A helix-borne phenylalanine stood out in the site modelled on this target, a HigA family addiction module antidote protein from Alphaproteobacteria. Its ring offered a nonpolar surface to the binder, an antibody Fv. All structures here were computed, and every verdict on binding is a prediction drawn from a modelled interface, not a measurement.

Target sequence: MPRTRTHPGEVLREEFMKPLNLSANALALALRVPATRIGDIIRTEKPRAVTADTAIRLARYFGTSPEFWLNLQSAYDLSCTLADRGAAIERDVRPRKEVAA

Starting Fv: VH: EVQLVESGGGLVQPGGSLRLSCAASGFTISDYAMHWVRQAPGKGLEWVASIYASLGWTYYADSVKGRFTISADTSKNTAYLQMNSLRAEDTAVYYCARDGPMDAIGYWGQGTLVTVSS VL: DIQMTQSPSSLSASVGDRVTITCRASQSILGNLAWYQQKPGKAPKLLIYSASSLESGVPSRFSGSRSGTDFTLTISSLQPEDFATYYCQQHLLSRRTFGQGTKVEIK

Modelled complex:
């Protein structure tokens, strides 16, 4: 299934872990999180969201900002929600009428 | 509007110390990464140090580690660069800067000149 | 640290010319590259961020592109006010690094 935006787990797997030859278990140990959290974030099917806590740990470890990870997650969530529910939301929610100036 | 005003530059002897200040207005410095970037006369830009004040994280170029300290005083909305054990190669205009969109450096001060000479 | 190799070191061009400046990262930075313009005696100014996004207020004759770890700044029709030095910088990692700069001189 094509995605509108890339999930932060794909970026983590492909652009950080693979080039560094870093396993999910090794990364989880370094971040002090359960190994299943990393595995769930980087999987292709139903990837787990990167929370603020995880974003801060990733930022600290890899030397990015926390916002790097959170912005990727936000863009992914928005793109998925627009694809799944955008038309229904547009139909069901009307813009607030402007007060005459 | 975002403004950054550097001060504290001047002439200093090798081995000496100097503290640069960067007074910020139009934003709260704890909300953004703050940077010092220097430029030796006739040369290119060199990143020196960064601080993420809300996280307490600091980063330094290898050329200044152990000698320079970046800090922030949120009550004064001011960032600082404490420069110790200064060398002739530290002679440069020092710019204070703040992150802009997507972690790119977006706002720069006018710079303050530091000259290290006997 | 990530090295940014910029070329050419300098170039001369006429008003109206198309100017291209390149920057190569020593490792992947995704699209996290910025371009800065600096005029003599002035602070740098952000032109492009995220490889191709134009900063507010920057003329549309400036554009950026990426191919892998190779990045390009293009000025489609050089104007007299574009006489300046241009720097690239990676903004993926907090230990930021700049290219060495490209001086653009107008003939």
């Amino acid at each position: 299934m094509p995605r509108t935006r890339t999930h932060p787990g794909e970026v983590l797997r492909e652009e950080f872990m693979k080039p560094l030859n870093l396993s999910a278990n090794a990364l989880a140990l370094a971040l002090r999180v359960p190994a299943t959290r990393i595995g769930d974030i980087i999987r292709t099917e139903k990837p787990r969201a990167v929370t603020a806590d995880t974003a801060i740990r990733l930022a600290r470890y890899f030397g990015t900002s926390p916002e790097f990870w959170l912005n990727l997650q936000s863009a992914y969530d928005l793109s998925c929600t627009l694809a799944d529910r955008g038309a229904a939301i547009e139909r069901d929610v009307r813009p607030r009428k402007e007060v005459a100036a | 509007e975002v403004q950054l005003v550097e001060s504290g530059g001047g002439l200093v002897q090798p081995g000496g110390s100097l503290r640069l200040s960067c007074a910020a207005s139009g934003f709260t410095i704890s909300d953004y990464a703050m940077h010092w970037v220097r430029q030796a006369p006739g040369k290119g830009l060199e990143w020196v140090a960064s601080i993420y004040a809300s996280l307490g994280w600091t980063y330094y170029a290898d050329s200044v580690k152990g000698r320079f300290t970046i800090s922030a005083d949120t009550s004064k909305n001011t960032a600082y660069l404490q420069m110790n054990s200064l060398r002739a190669e530290d002679t440069a205009v020092y710019y204070c800067a703040r992150d802009g969109p997507m972690d790119a450096i977006g706002y720069w001060g006018q710079g303050t000149l530091v000259t290290v000479s006997s | 640290d990530i090295q940014m190799t910029q070329s050419p070191s300098s170039l001369s061009a006429s008003v109206g010319d198309r100017v291209t400046i390149t920057c190569r990262a020593s490792q992947s930075i995704l699209g996290n590259l910025a371009w800065y313009q600096q005029k003599p005696g002035k602070a740098p100014k952000l032109l492009i961020y995220s490889a191709s996004s134009l900063e507010s207020g920057v003329p549309s004759r400036f554009s950026g592109s990426r191919s892998g770890t190779d990045f390009t700044l293009t000025i489609s029709s050089l104007q007299p006010e574009d006489f300046a030095t241009y720097y690239c910088q990676q903004h993926l990692l907090s230990r930021r690094t700049f290219g060495q700069g490209t001086k653009v001189e107008i003939k």

Numbering is sequential along each chain. Binder residues are marked heavy or light, and all others are the target's.

At the start, light Leu30 and light Leu92 lay against that phenylalanine, Phe68. Heavy Trp57 covered Ile56, Ala59, Arg60 and Pro66, with heavy Leu55 also on Pro66. Hydrogen bonds joined heavy Asp103 to Ser65, light Ser28 to Glu15, and light Ser94 to Gly63.

## Round 1

Heavy Leu55Met, in CDR-H2, made predicted affinity far lower. The leucine had rested on Pro66, whereas the variant could not be placed reliably on the target. A branched side chain may fit here better than a longer, flexible one. The starting design remained the parent.

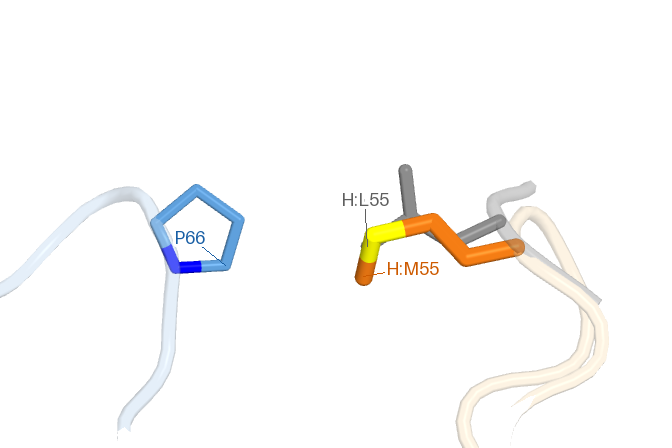
Heavy Leu55Met beside Pro66, with the old side chain gray, the new one orange and target residues blue. These views use one predicted model apiece and draw its polar contacts as dashes; only those that persist from model to model count as bonds in the text.

## Round 2

With heavy Asp103Phe, in CDR-H3, predicted affinity was lower, and the substitution was dropped. The ring lay against Ser65 and Glu67, and heavy Tyr52 gained contact with Pro66, but the hydrogen bond to Ser65 disappeared. The added packing apparently did not repay that polar loss.

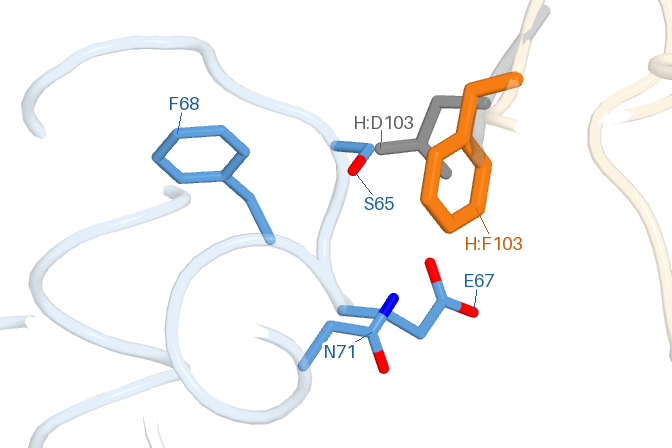
Heavy Asp103Phe with Ser65, Glu67, Phe68 and Asn71.

## Round 3

Heavy Tyr52Ser, light Leu92Ile and light Leu93Asp together gave far lower predicted affinity and were discarded. In the parent, light Leu92 of CDR-L3 sat on Phe16 and Phe68, light Leu93 grazed Phe62 through Thr64, and heavy Tyr52 grazed Ser65. No dependable complex emerged, so contacts could not identify the cause.

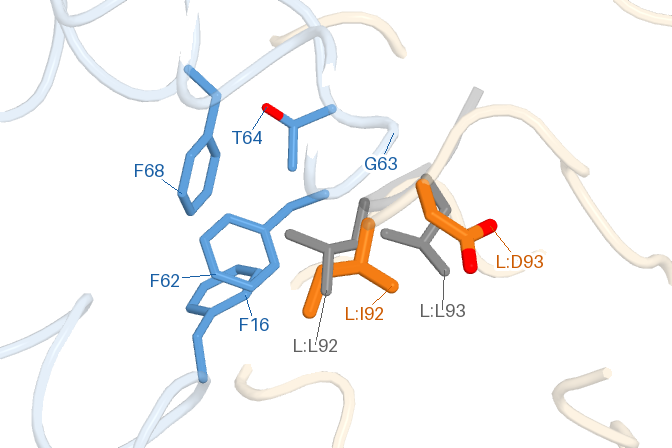
Light Leu92Ile and light Leu93Asp, laid onto the parent's pose, near Phe16, Phe62, Gly63, Thr64 and Phe68.

## Round 4

Combining heavy Asp103Leu, light Leu92Thr and light Ser94Leu lowered predicted affinity, so the parent stayed. Heavy Leu103 traded the Ser65 hydrogen bond for contact with Glu67 and Phe68, and the smaller light Thr92 lost Phe16. Light Leu94 met Thr64 and Ser65 and kept the main-chain bond to Gly63, but lacked serine's side-chain bond. These losses seemingly outweighed the gains, which included a hydrogen bond from heavy Tyr52 to Glu67.

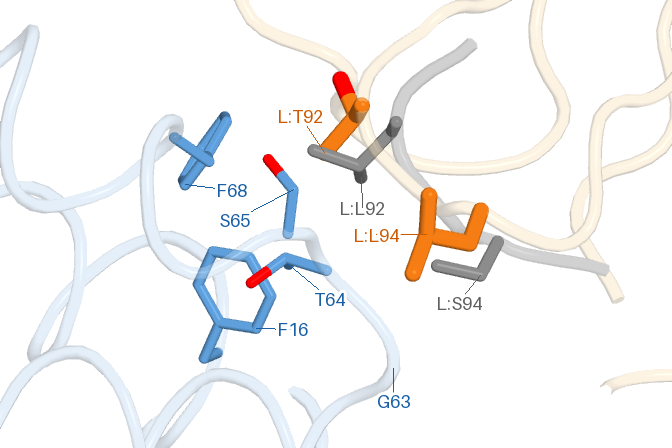
Light Ser94Leu and light Leu92Thr with Phe16, Gly63, Thr64, Ser65 and Phe68.

## Round 5

Heavy Met102Gly, heavy Asp103Gln and light Ser28Glu gave higher predicted affinity, and this variant became the parent. Heavy Gln103 left Ser65 to lie along Glu67 and hydrogen-bond to Asn71. A neutral amide plausibly suits that acidic neighbour better than aspartate does.

Heavy Met102 had only brushed Asn71, and the glycine made no lasting contact. Light Glu28, in CDR-L1, replaced a hydrogen bond to Glu15 with a nearby like charge, probably a cost. Contact with Phe16 passed from light Leu92 to light Leu30. No substitution could be credited alone.

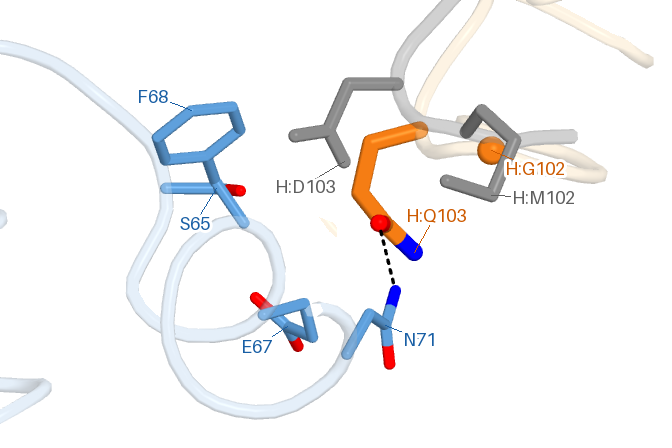
Heavy Asp103Gln and heavy Met102Gly with Ser65, Glu67, Phe68 and Asn71.

## Round 6

After heavy Tyr52Arg, light Glu28Ser, light Leu30His and light Ser94Thr, predicted affinity was higher, and all were carried forward. Where tyrosine had skimmed Ser65, heavy Arg52 formed a salt bridge with Glu67. Light Ser28 removed the like charge and restored its bond to Glu15. Light His30 also hydrogen-bonded to Glu15, which leucine's side chain cannot do, while lying against Val11 and Phe68.

Light Thr94 kept only the main-chain bond to Gly63. Light Asn32 now reached Phe68, and light Leu92 gained Phe16 and Thr64. Better pairing with the target's glutamates is a likely explanation for the joint gain.

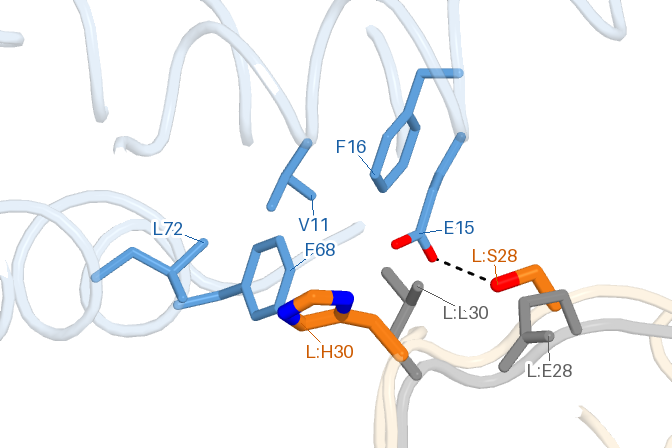
Light Leu30His and light Glu28Ser with Val11, Glu15, Phe16, Phe68 and Leu72.

## Round 7

Heavy Trp57Tyr, heavy Gln103Ile, light Leu92Asp and light Thr94Ser left predicted affinity far lower and were rejected. The variant had no trustworthy binding geometry. Shrinking the ring that spanned Ile56, Ala59, Arg60 and Pro66, removing the amide bonded to Asn71, or putting a charge beside Phe16 and Phe68 could each have contributed.

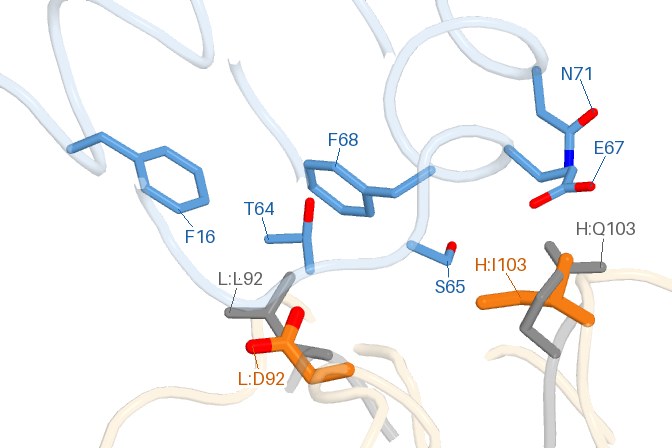
Light Leu92Asp and heavy Gln103Ile with Phe16, Thr64, Glu67, Phe68 and Asn71.

## Round 8

For heavy Arg52Tyr, heavy Gly102Phe, light His30Leu and light Thr94Ala, predicted affinity was lower, leaving the parent in place. The Glu67 salt bridge went, as did histidine's Glu15 bond and Val11 contact. Light Asn32 lost Phe68, and light Leu92 lost Phe16. Heavy Phe102 offered little in return, scarcely reaching Asn71. Light Ala94 preserved the Gly63 bond, which runs through the backbone.

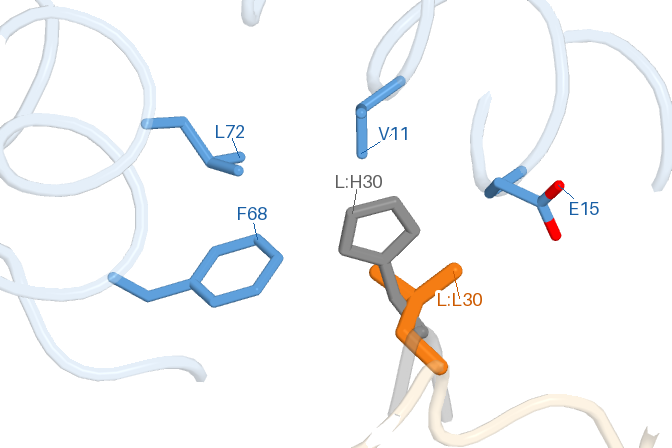
Light His30Leu with Val11, Glu15, Phe68 and Leu72.

## Round 9

Heavy Arg52Asn, heavy Trp57Leu, light Leu92Phe and light Thr94Asn sharply lowered predicted affinity, and none was kept. The modelled placement was too uncertain to give contacts. Possible causes included losing the charge facing Glu67, losing tryptophan's broad surface, and crowding Phe16 and Phe68 with another ring.

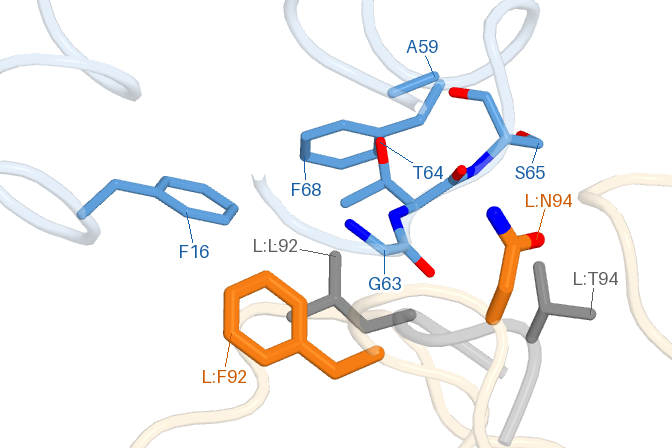
Light Leu92Phe and light Thr94Asn, superimposed on the parent's pose, near Phe16, Gly63, Thr64 and Phe68.

## Round 10

The variant with heavy Ala53Pro, heavy Thr58Lys, heavy Gln103Asp and light His30Leu had lower predicted affinity and was set aside. Heavy positions 53 and 58 made no persistent target contact before or after. Heavy Asp103 returned to Ser65, giving up Glu67 and Asn71. Light Leu30 lacked the Glu15 bond and Val11 contact, and light Asn32 slipped off Phe68. These interface losses were the likelier cause.

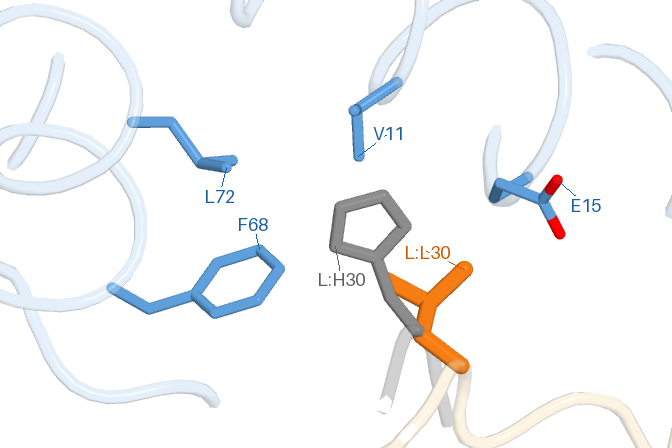
Light His30Leu shown against Val11, Glu15, Phe68 and Leu72.

## Round 11

With heavy Arg52Tyr, heavy Leu55Ile, heavy Gln103Gly and light Asn32Phe, predicted affinity was much lower, and the parent was retained. The substitutions removed the side chains bonded to Glu67 and Asn71, altered branching beside Pro66 and added bulk at Phe68. Without a reliable complex, their effects could not be traced.

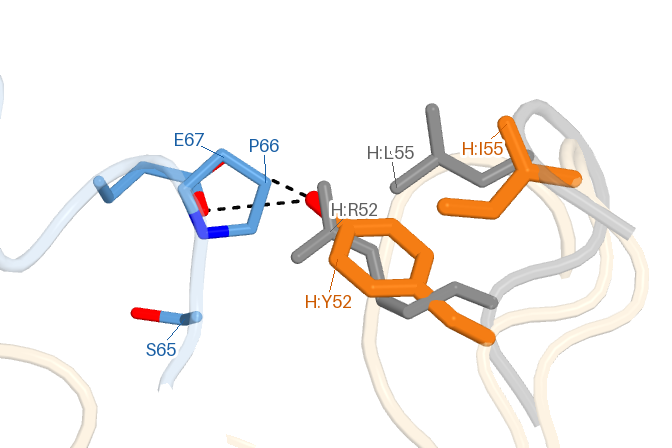
Heavy Arg52Tyr and heavy Leu55Ile with Ser65, Pro66 and Glu67.

## Round 12

Light Asn32Gln alone produced higher predicted affinity and passed into the new parent. Both amides lay against Phe68, so the contacts did not explain the gain. Glutamine's extra methylene may have let this CDR-L1 residue settle more closely on the ring.

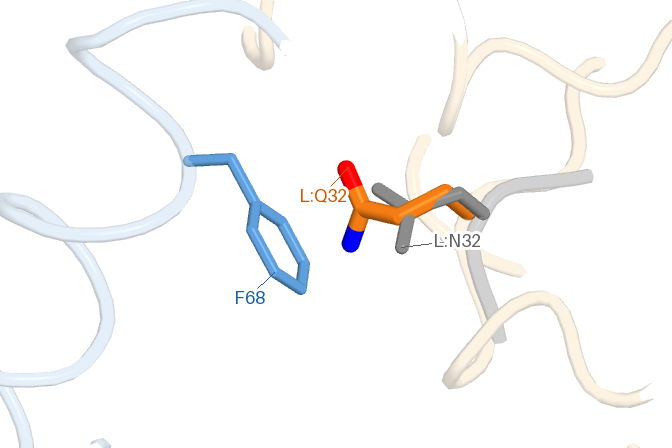
Light Asn32Gln beside Phe68.

## Round 13

Heavy Arg52Ser, heavy Leu55Ile, light Leu92Lys and light Leu93Ile drove predicted affinity far lower and were not adopted. No credible bound arrangement was found. Serine could not replace the salt bridge to Glu67, and lysine probably suited Phe16 and Phe68 poorly. The leucines at heavy 55 and light 93 had made only glancing contacts, though their shapes may have mattered.

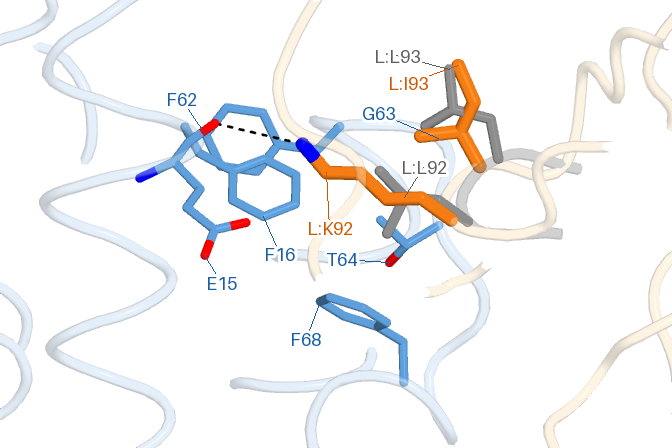
Light Leu92Lys and light Leu93Ile with Glu15, Phe16, Phe62, Gly63, Thr64 and Phe68.

## Round 14

Under heavy Arg52Lys, heavy Leu55Val and light Ser28Arg, predicted affinity was far lower, so the parent stood. Heavy Lys52 kept the positive charge but not the Glu67 salt bridge, suggesting that arginine's reach and geometry mattered. Heavy Val55 fell out of steady contact, heavy Trp57 lost Ala59 and Pro66, and heavy Gln103 lost its Asn71 bond. A new salt bridge from light Arg28 to Glu15 evidently did not compensate.

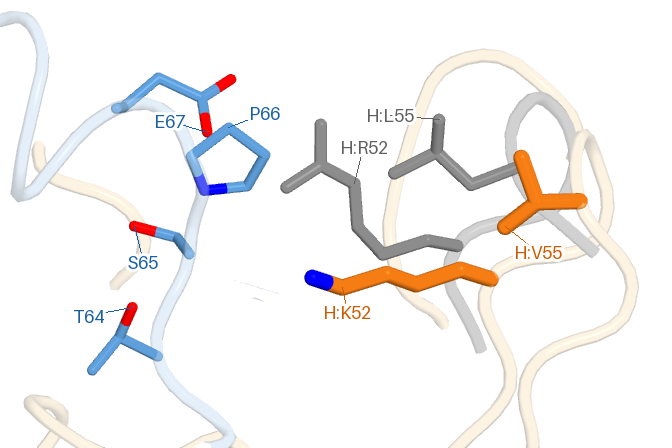
Heavy Arg52Lys and heavy Leu55Val with Thr64, Ser65, Pro66 and Glu67.

## Round 15

By itself, heavy Arg52Gly lowered predicted affinity, and the arginine was kept. The Glu67 salt bridge vanished and heavy Trp57 came off Pro66, although light His30 gained a backbone hydrogen bond to Glu15. This isolated the arginine's value, which may combine charge pairing with support for nearby packing.

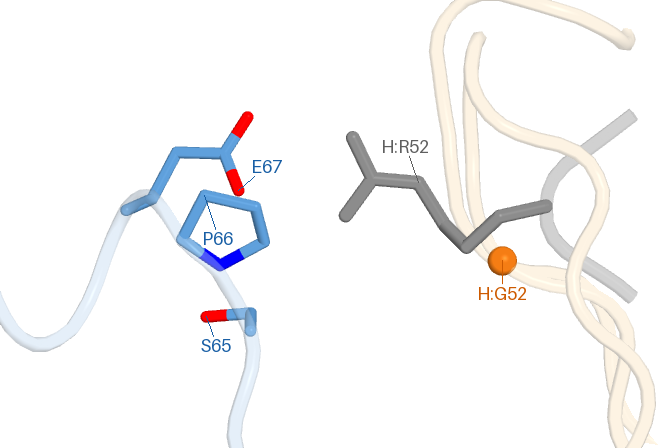
Heavy Arg52Gly with Ser65, Pro66 and Glu67.

## Round 16

Heavy Arg52Tyr, heavy Gln103Asp, light His30Leu and light Gln32Asn, all returns to starting residues, gave far lower predicted affinity and were discarded. Heavy Tyr52 rested on Ser65 instead of pairing with Glu67. Heavy Asp103 bonded to Ser65 rather than Asn71 and brought a like charge near Glu67. Light Leu30 lost the Glu15 bond and Val11, light Asn32 hardly met Phe68, and light Leu92 left Thr64.

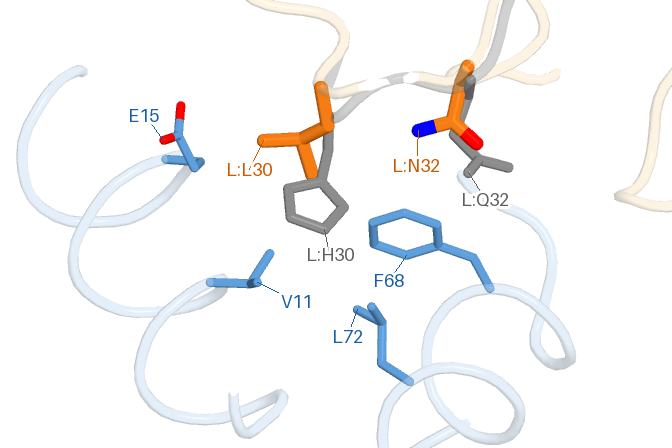
Light His30Leu and light Gln32Asn with Val11, Glu15, Phe68 and Leu72.

## The resulting design

The best design came from round 12: VH: EVQLVESGGGLVQPGGSLRLSCAASGFTISDYAMHWVRQAPGKGLEWVASIRASLGWTYYADSVKGRFTISADTSKNTAYLQMNSLRAEDTAVYYCARDGPGQAIGYWGQGTLVTVSS VL: DIQMTQSPSSLSASVGDRVTITCRASQSIHGQLAWYQQKPGKAPKLLIYSASSLESGVPSRFSGSRSGTDFTLTISSLQPEDFATYYCQQHLLTRRTFGQGTKVEIK

It differed from the start by heavy Tyr52Arg, heavy Met102Gly, heavy Asp103Gln, light Leu30His, light Asn32Gln and light Ser94Thr. Its predicted affinity was far higher than the start's, and its interface was modelled with confidence.

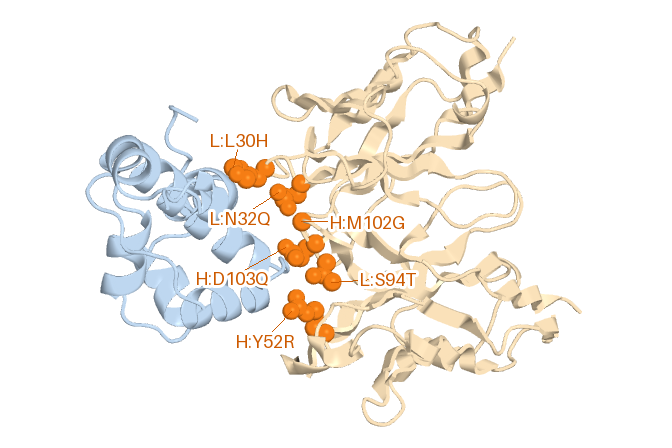
The whole final complex, target pale blue and binder pale orange, with side chains that differ from the start as orange spheres.

## What the target wants

The predictions favored packing around Phe68, flanked by polar partners for the glutamates. Glu67 was best served by arginine at heavy 52 and by a neutral glutamine at heavy 103 that also reached Asn71. Glu15 took hydrogen bonds from light Ser28 and light His30. That histidine, light Gln32 and light Leu92 covered Phe68, while heavy Trp57 spanned the patch by Pro66. Light 94 held Gly63 through its backbone with several different side chains.

Single substitutions directly supported heavy Arg52 over glycine, heavy Leu55 over methionine and light Gln32 over asparagine, and argued against phenylalanine at heavy 103. Less certainly, because substitutions were combined, the predictions disfavored shrinking heavy Trp57, replacing light Leu92, swapping heavy Leu55 or heavy Arg52 for close relatives, and returning aspartate to heavy 103 beside Glu67.